# Side-chain swaps in a minibinder against methylmalonyl-CoA epimerase

Target, methylmalonyl-CoA epimerase from Myxococcia (possibly one domain of it): MPETIAPTQINHLGIAVRNLEEALTIWRDGLGLTVERIVHLPERGLHIAFLPCGQTTIELVAPAREDSEISKFLAERGPGIHHVCLQYTDIAQAGRQAQDRGLRLLGEGPQLGAEGLPVRFAHPKSTAGALVEMLEKVDVQGV

Starting binder, 63 residues: SYKEIEETLEGMDDPDEALDYVTKAIAEFAEKSDDPEKIKKFRQNAISIFMIWLMSNDPFYKQ

The two are predicted to dock like this:
């Protein structure tokens, strides 16, 4: 067997919530996380709170209006973890390993993601129900 | 625009086609924009729209 390529860390968790203020009473006030920022996206009808914890960020995603794009997820699945972002040093190689071991990766190869860094997505049907975002990023302190 | 992406995805069933569409939309925006920060914002939002669409519309979760 080739050597197993492992993620270096969880980059972030996206969590769908029904109401951002109620979720903050739990995550900030109850669990003690700090809110780094809140982003309002009126064109998408979303509020997103970013709560860092170590090198990982909890991202709370809430509808800002009834017809928000996240509302379908909330109606069908309820609130909860929407996706997990795992960080790797080489997602082309990690993606090939995942495919060779039976995961369903979307698209033909890595593409540029939110930060301009390579990403791939593993379909939730092949990960026991979780949308997995694979992000290529080198940890500066871990060099 | 984001609304145009959302509307186009609503007509799709295949997640590979949806990802290909979003990837191409990002590339087209990047060709027309000289502003790296606008490109970054567009990419962030387009990827987020794709992920929300996938988890909201994939019939896999109805089983």

The site centered on target strands carrying H82, H83, F121 and L131, bordered by helices, the loop around L106 and the stretch from Q111 to G116. The binder's third helix lay across it, with the second helix and the C-terminal tail reaching the edges.

All structures and binding effects here came from computation, not measurement. Each mutant was built on and compared with the reference, the best design up to that point, beginning with the starting binder.

## M to I at position 51, F to T at position 60

Taken together, these swaps were predicted to disfavor binding. In the reference, binder M51 lay against target H83, F121 and L131, and binder F60 against target K125. The mutant could not be placed reliably. Branched isoleucine may have lacked methionine's flexible reach, though the tail swap could also have contributed.

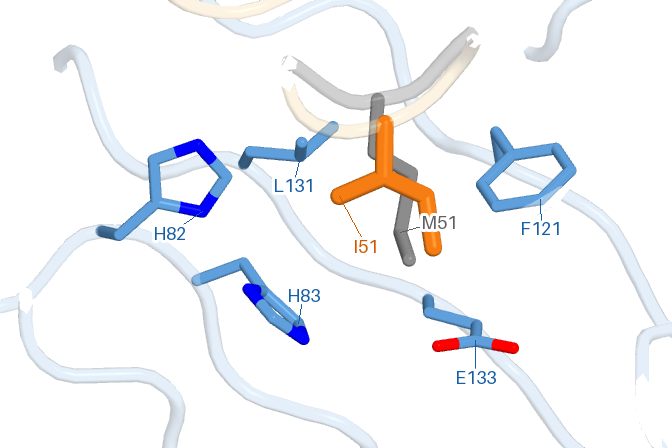
M to I at position 51 near target H83, F121 and L131, with the old side chain gray, the new one orange and target residues blue. Only one of the repeated predictions is pictured each time, with dashes for its possible hydrogen bonds; a bond that most other predictions lack is treated as absent in the text.

## I to P at position 52, M to L at position 55

For predicted binding, this pair was very harmful. Binder I52 had rested on target E69 and I70, and binder M55 on target F73, H82, P124 and L131. No dependable complex emerged. Proline probably disrupted the third helix, which would mask any effect of the leucine.

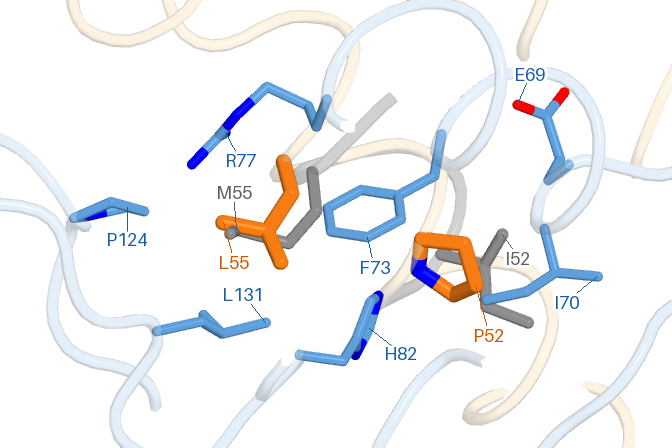
I to P at position 52 and M to L at position 55, with target E69, I70, F73, H82, P124 and L131.

## E to T at position 10, F to N at position 60

With these swaps, the binder was predicted to bind about as tightly. Position 10 had no lasting target contact in either form. Binder N60 leaned on target K125 as phenylalanine had, suggesting that the ring was dispensable. Binder Y61 lost its hydrogen bond to the target's G129 backbone at no evident cost.

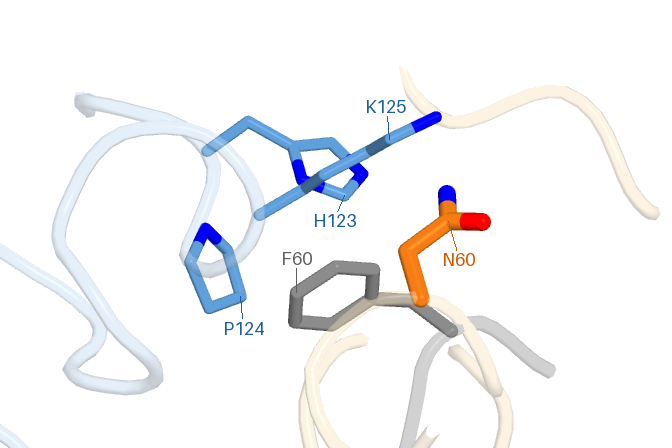
F to N at position 60, with target H123, P124 and K125.

## T to H at position 23, M to H at position 51

The mutant's modelled grip on the target loosened, and its placement was uncertain. Binder T23 had only grazed target Q111, whereas binder M51 had sat among target H83, F121 and L131. A rigid, polar ring plausibly suited that largely hydrophobic patch poorly, but neither histidine was tested alone.

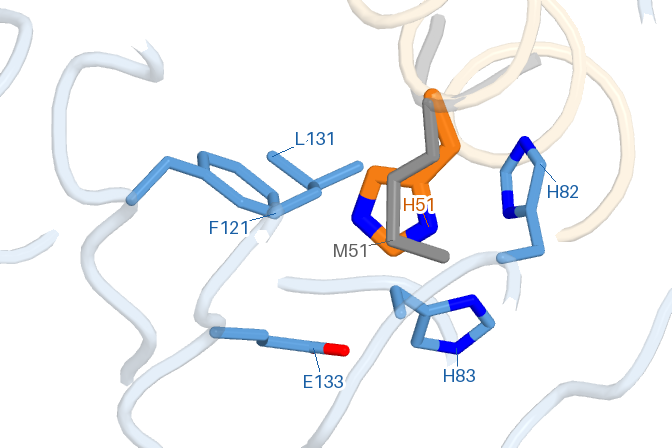
M to H at position 51, with target H83, F121 and L131.

## N to Q at position 45, F to R at position 50

Against the target, this form was predicted to perform far worse than the reference. Binder N45 had hydrogen-bonded to target R44, and binder F50 had covered target L106 and F121. No trustworthy pose was found. Burying arginine's charge against nonpolar side chains seemed the likelier problem, although the longer glutamine may also have fitted badly.

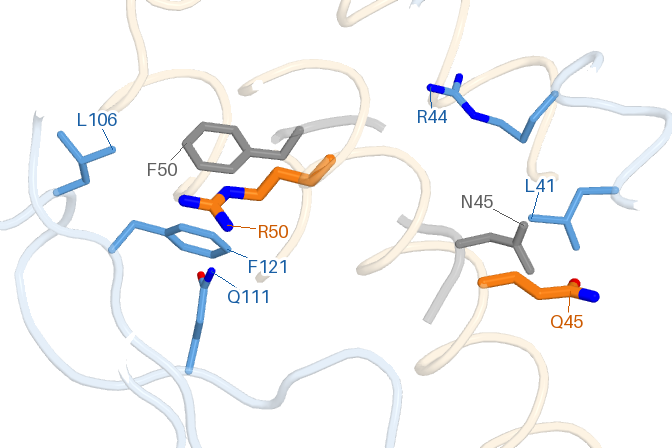
N to Q at position 45 and F to R at position 50, with target R44, L106 and F121.

## T to Q at position 23, I to M at position 49

Taken together, these swaps were predicted to favor binding strongly. Where threonine had just brushed target Q111, binder Q23 lay along target Q111 and L112 and hydrogen-bonded to the L112 backbone. Binder M49 kept isoleucine's contact with target R44. Binder R43 and I47 both gained contact with target A114, the arginine also bonding to its backbone.

Glutamine's longer reach and amide tip probably helped secure this edge of the site, though methionine's share was not separated. The mutant became the reference, carrying both swaps forward.

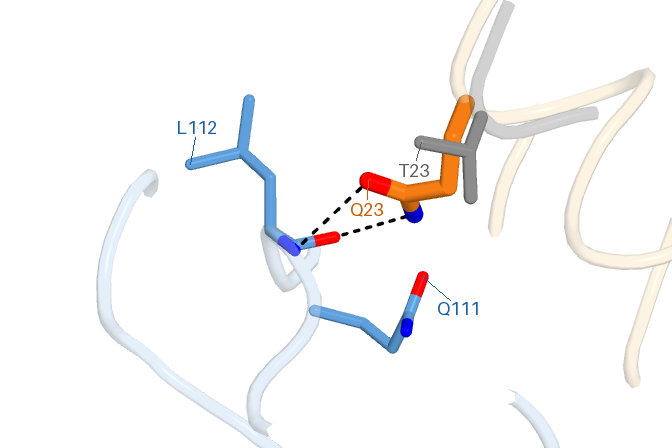
T to Q at position 23, with target Q111 and L112.

## N to R at position 45, I to E at position 47

For predicted binding, this pair was severely harmful, leaving no credible pose. Binder N45 had bonded to target R44, so an arginine there risked charge repulsion. Binder I47 had touched target A114, whose methyl group offered nothing to offset a glutamate's charge. Either mismatch could have explained the result.

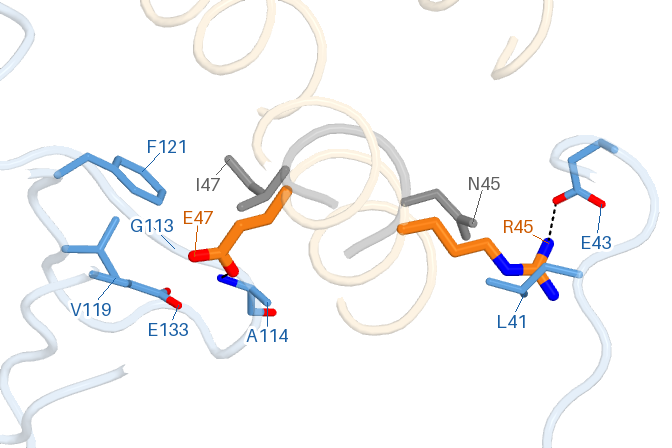
N to R at position 45 and I to E at position 47, with target L41, E43, G113, A114 and F121.

## S to M at position 1, L to V at position 54

With these swaps, the binder was expected to hold the target about as tightly. Position 1 made no steady contact before or after. Binder V54 kept leucine's contact with target L131 and added target P124, while binder Y61 lost P124. A smaller hydrophobic residue apparently sufficed here, but the reference was kept.

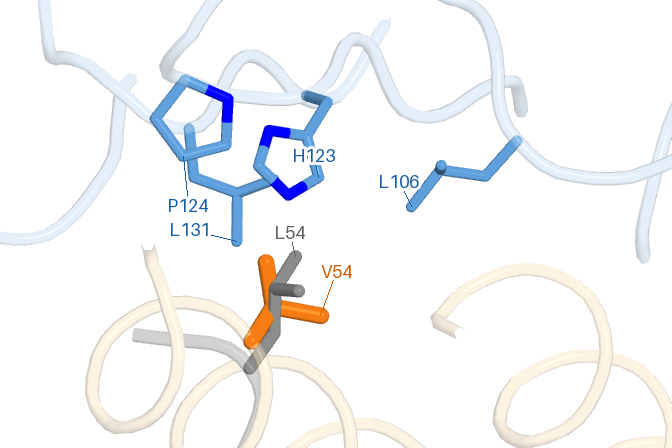
L to V at position 54, with target P124 and L131.

## I to V at position 47, K to R at position 62

The predicted grip neither tightened nor loosened appreciably. Binder V47 retained target A114 and also met G113, consistent with a compact nonpolar residue suiting that spot. Binder R62 lost lysine's salt bridge to target E76 and remained near the like charge of target K72. Neither swap was carried forward.

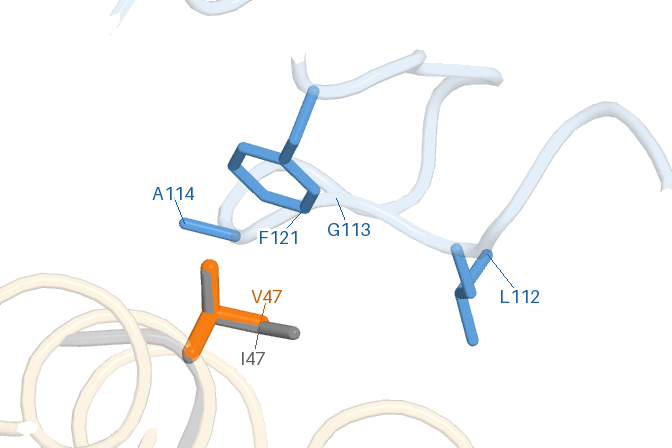
I to V at position 47, with target G113 and A114.

## M to F at position 49, F to L at position 50

In the predictions, this form performed far worse than the reference and could not be positioned with confidence. Binder M49 had lain against target R44, and binder F50 against target L106 and F121. The new ring may have crowded the arginine, or leucine may have left the neighboring patch underfilled.

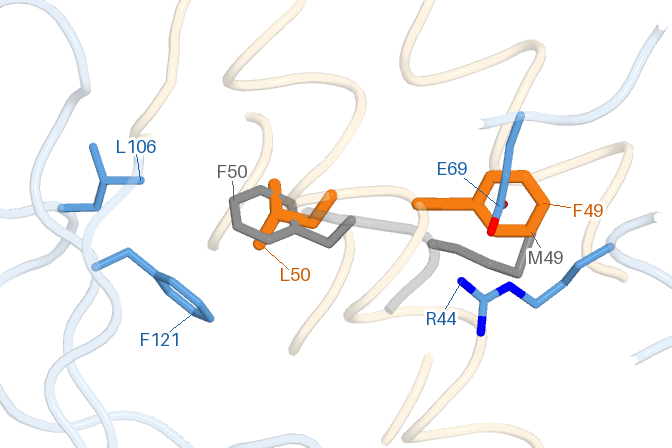
M to F at position 49 and F to L at position 50, with target R44, L106 and F121.

## L to V at position 19, Q to D at position 23

Together, these swaps were predicted to disfavor binding strongly. Binder V19 still touched target L106, Q111 and F121. Binder D23 kept the bond to the target's L112 backbone but no longer nestled against that residue, and neither did binder R43. Binder I47 moved from target A114 to F121. The shorter side chains probably loosened the fit, despite a new salt bridge from binder K40 to target E115.

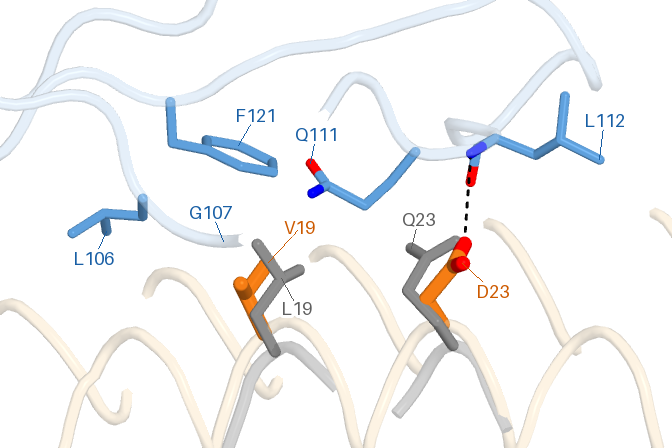
L to V at position 19 and Q to D at position 23, with target L106, Q111, L112 and F121.

## D to P at position 58, P to K at position 59

For predicted binding, this pair was highly beneficial. Binder D58 had hydrogen-bonded to target H123, whereas P58 rested on target E76. Position 59, previously without a steady partner, now bonded through its backbone to target K125. Binder Q44 gained a hydrogen bond to target E115, and binder M51 and L54 reached target E133 and P124, respectively. Binder F50, N57 and F60 gave up interactions with target L106, K72 and K125, respectively.

Shifting the proline probably reshaped the tail, and it freed a backbone NH at position 59. Neither swap could be credited alone, and both entered the new reference.

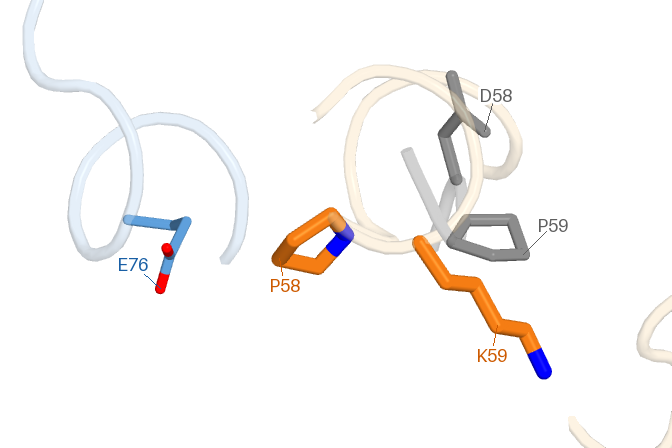
D to P at position 58 and P to K at position 59 near target E76, with the old binder laid onto the new pose.

## I to Y at position 47, P to D at position 58

With these swaps, the binder was predicted to bind far less tightly. Binder Y47 traded target A114 for L112, G113 and F121 and bonded to the L112 backbone. Binder Q23 lost its hold on that same residue, and binder L19 lost target Q111, suggesting that the bulky ring displaced them. Restoring aspartate at position 58 also put a negative charge beside target E76.

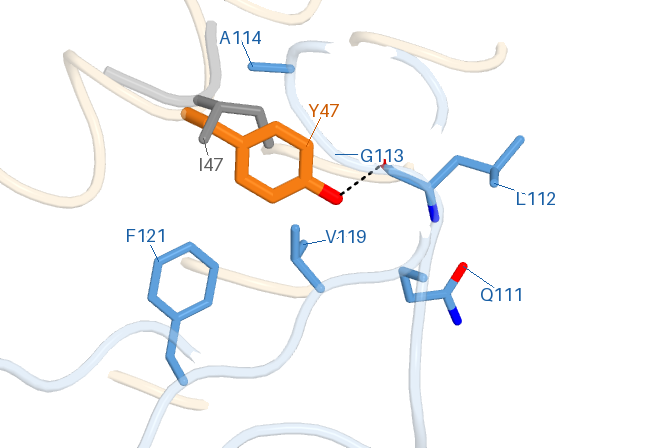
I to Y at position 47, with target Q111, L112, G113, A114 and F121.

## R to V at position 43, L to D at position 54

The modelled grip loosened sharply, and no reliable pose remained. Binder R43 had stretched along target L112, G113, A114 and G116, bonding to the G113 and A114 backbones, which valine's side chain cannot do. Binder D54 put a charge where leucine had met nonpolar target P124 and L131. Both changes were plausible causes.

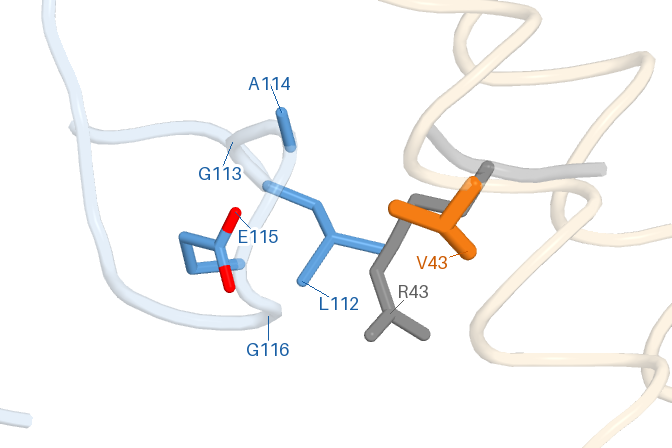
R to V at position 43, with target L112 through G116.

## M to L at position 51, Y to F at position 61

Against the target, this form was predicted to perform worse than the reference. Binder L51 kept target H83, F121 and L131 but lost E133. Binder F61, lacking the hydroxyl, kept target R77 but lost G129. New hydrogen bonds, from the binder's L51 backbone to target H82 and from binder S56 to the target's F73 backbone, apparently did not make up for the shorter reach.

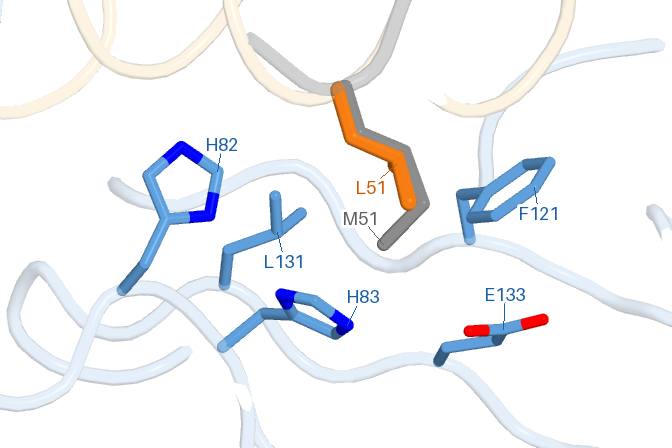
M to L at position 51, with target H82, H83, F121, L131 and E133.

## Q to M at position 23, L to V at position 54

Taken together, these swaps were predicted to disfavor binding. Binder M23 touched only target Q111, losing L112 and its backbone hydrogen bond, while binder R43 let go of target A114. Binder V54 kept target P124 but lost L131. Because valine had been tolerated on an earlier reference, the missing amide at position 23 seemed the likelier cause.

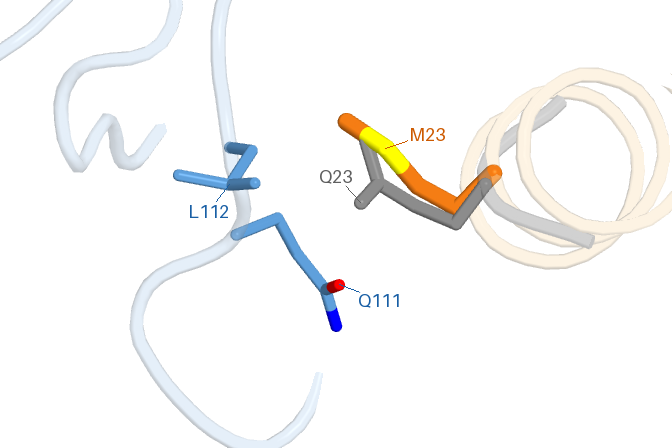
Q to M at position 23, with target Q111 and L112.

## D to L at position 16, N to W at position 45

For predicted binding, this pair was very damaging. Binder D16 had formed a salt bridge with target R104 and a hydrogen bond to the target's G107 backbone, whereas leucine only skimmed L106 and G107. Binder W45 touched target R44 without asparagine's hydrogen bond, and binder S48 and M49 lost that arginine too. Nonpolar bulk seemed a poor substitute for these polar anchors.

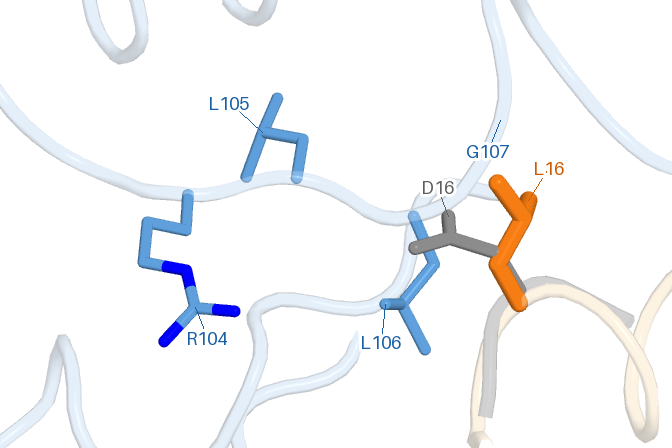
D to L at position 16, with target R104, L106 and G107.

## I to E at position 26, Y to H at position 61

With these swaps, the binder was predicted to bind much less tightly. Binder E26, like isoleucine, only grazed target L112, and binder H61 kept target R77 and G129 while adding P124. These contacts did not explain the drop. Indirect effects were possible, since binder Q23 lost its packing with target L112, binder R43 its bond to target A114, and binder M51 its contact with target E133.

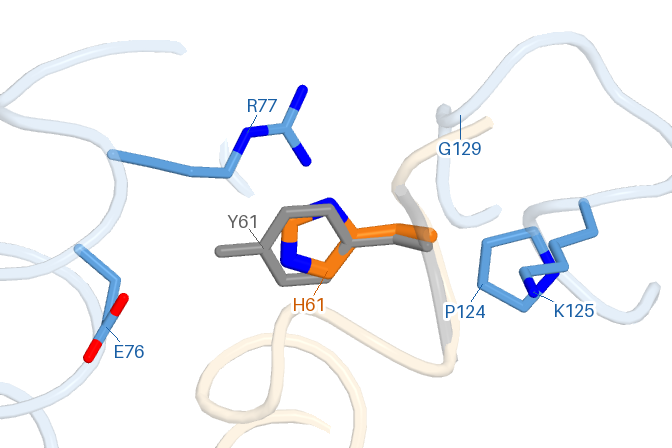
Y to H at position 61, with target R77, P124 and G129.

## The final design and what the target wants

The best design carried T to Q at position 23, I to M at position 49, D to P at position 58 and P to K at position 59. Its interface was modelled with confidence, and its predicted binding was far better than the starting binder's.

Final binder: SYKEIEETLEGMDDPDEALDYVQKAIAEFAEKSDDPEKIKKFRQNAISMFMIWLMSNPKFYKQ

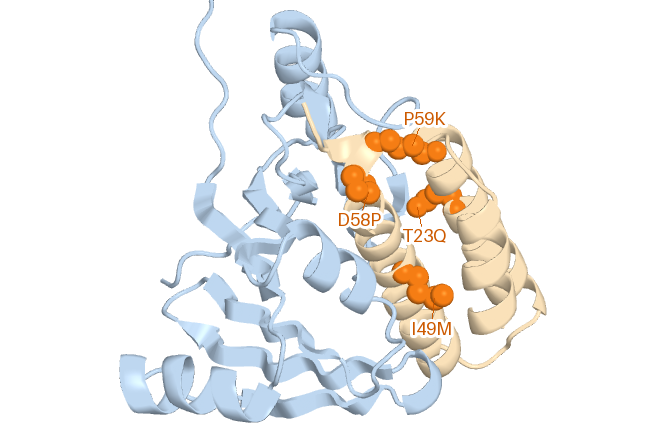
The final complex, target pale blue and binder pale orange, with side chains that differ from the start as orange spheres.

Because swaps came in pairs, preferences at single positions remained inferences. At the center, the predictions favored hydrophobic binder residues: F50 on target F121, flexible M51 and M55 around target H82, H83 and L131, and leucine or possibly valine at position 54. Position 47 suited compact isoleucine or valine.

At the rim, they favored polar binder residues matched to their partners: D16 for target R104, Q23 and R43 for the target backbone from L112 to A114, and N45 for target R44, with S48 and M49 alongside. In the tail they favored P58 with K59, and keeping Y61, while positions 1, 10, 60 and 62 appeared tolerant of the swaps tried.

The predictions argued against charges at binder positions 47, 50 and 54, bulky rings at 45, 47 and 49, proline within the third helix, and replacing the polar anchors with residues unable to make their hydrogen bonds.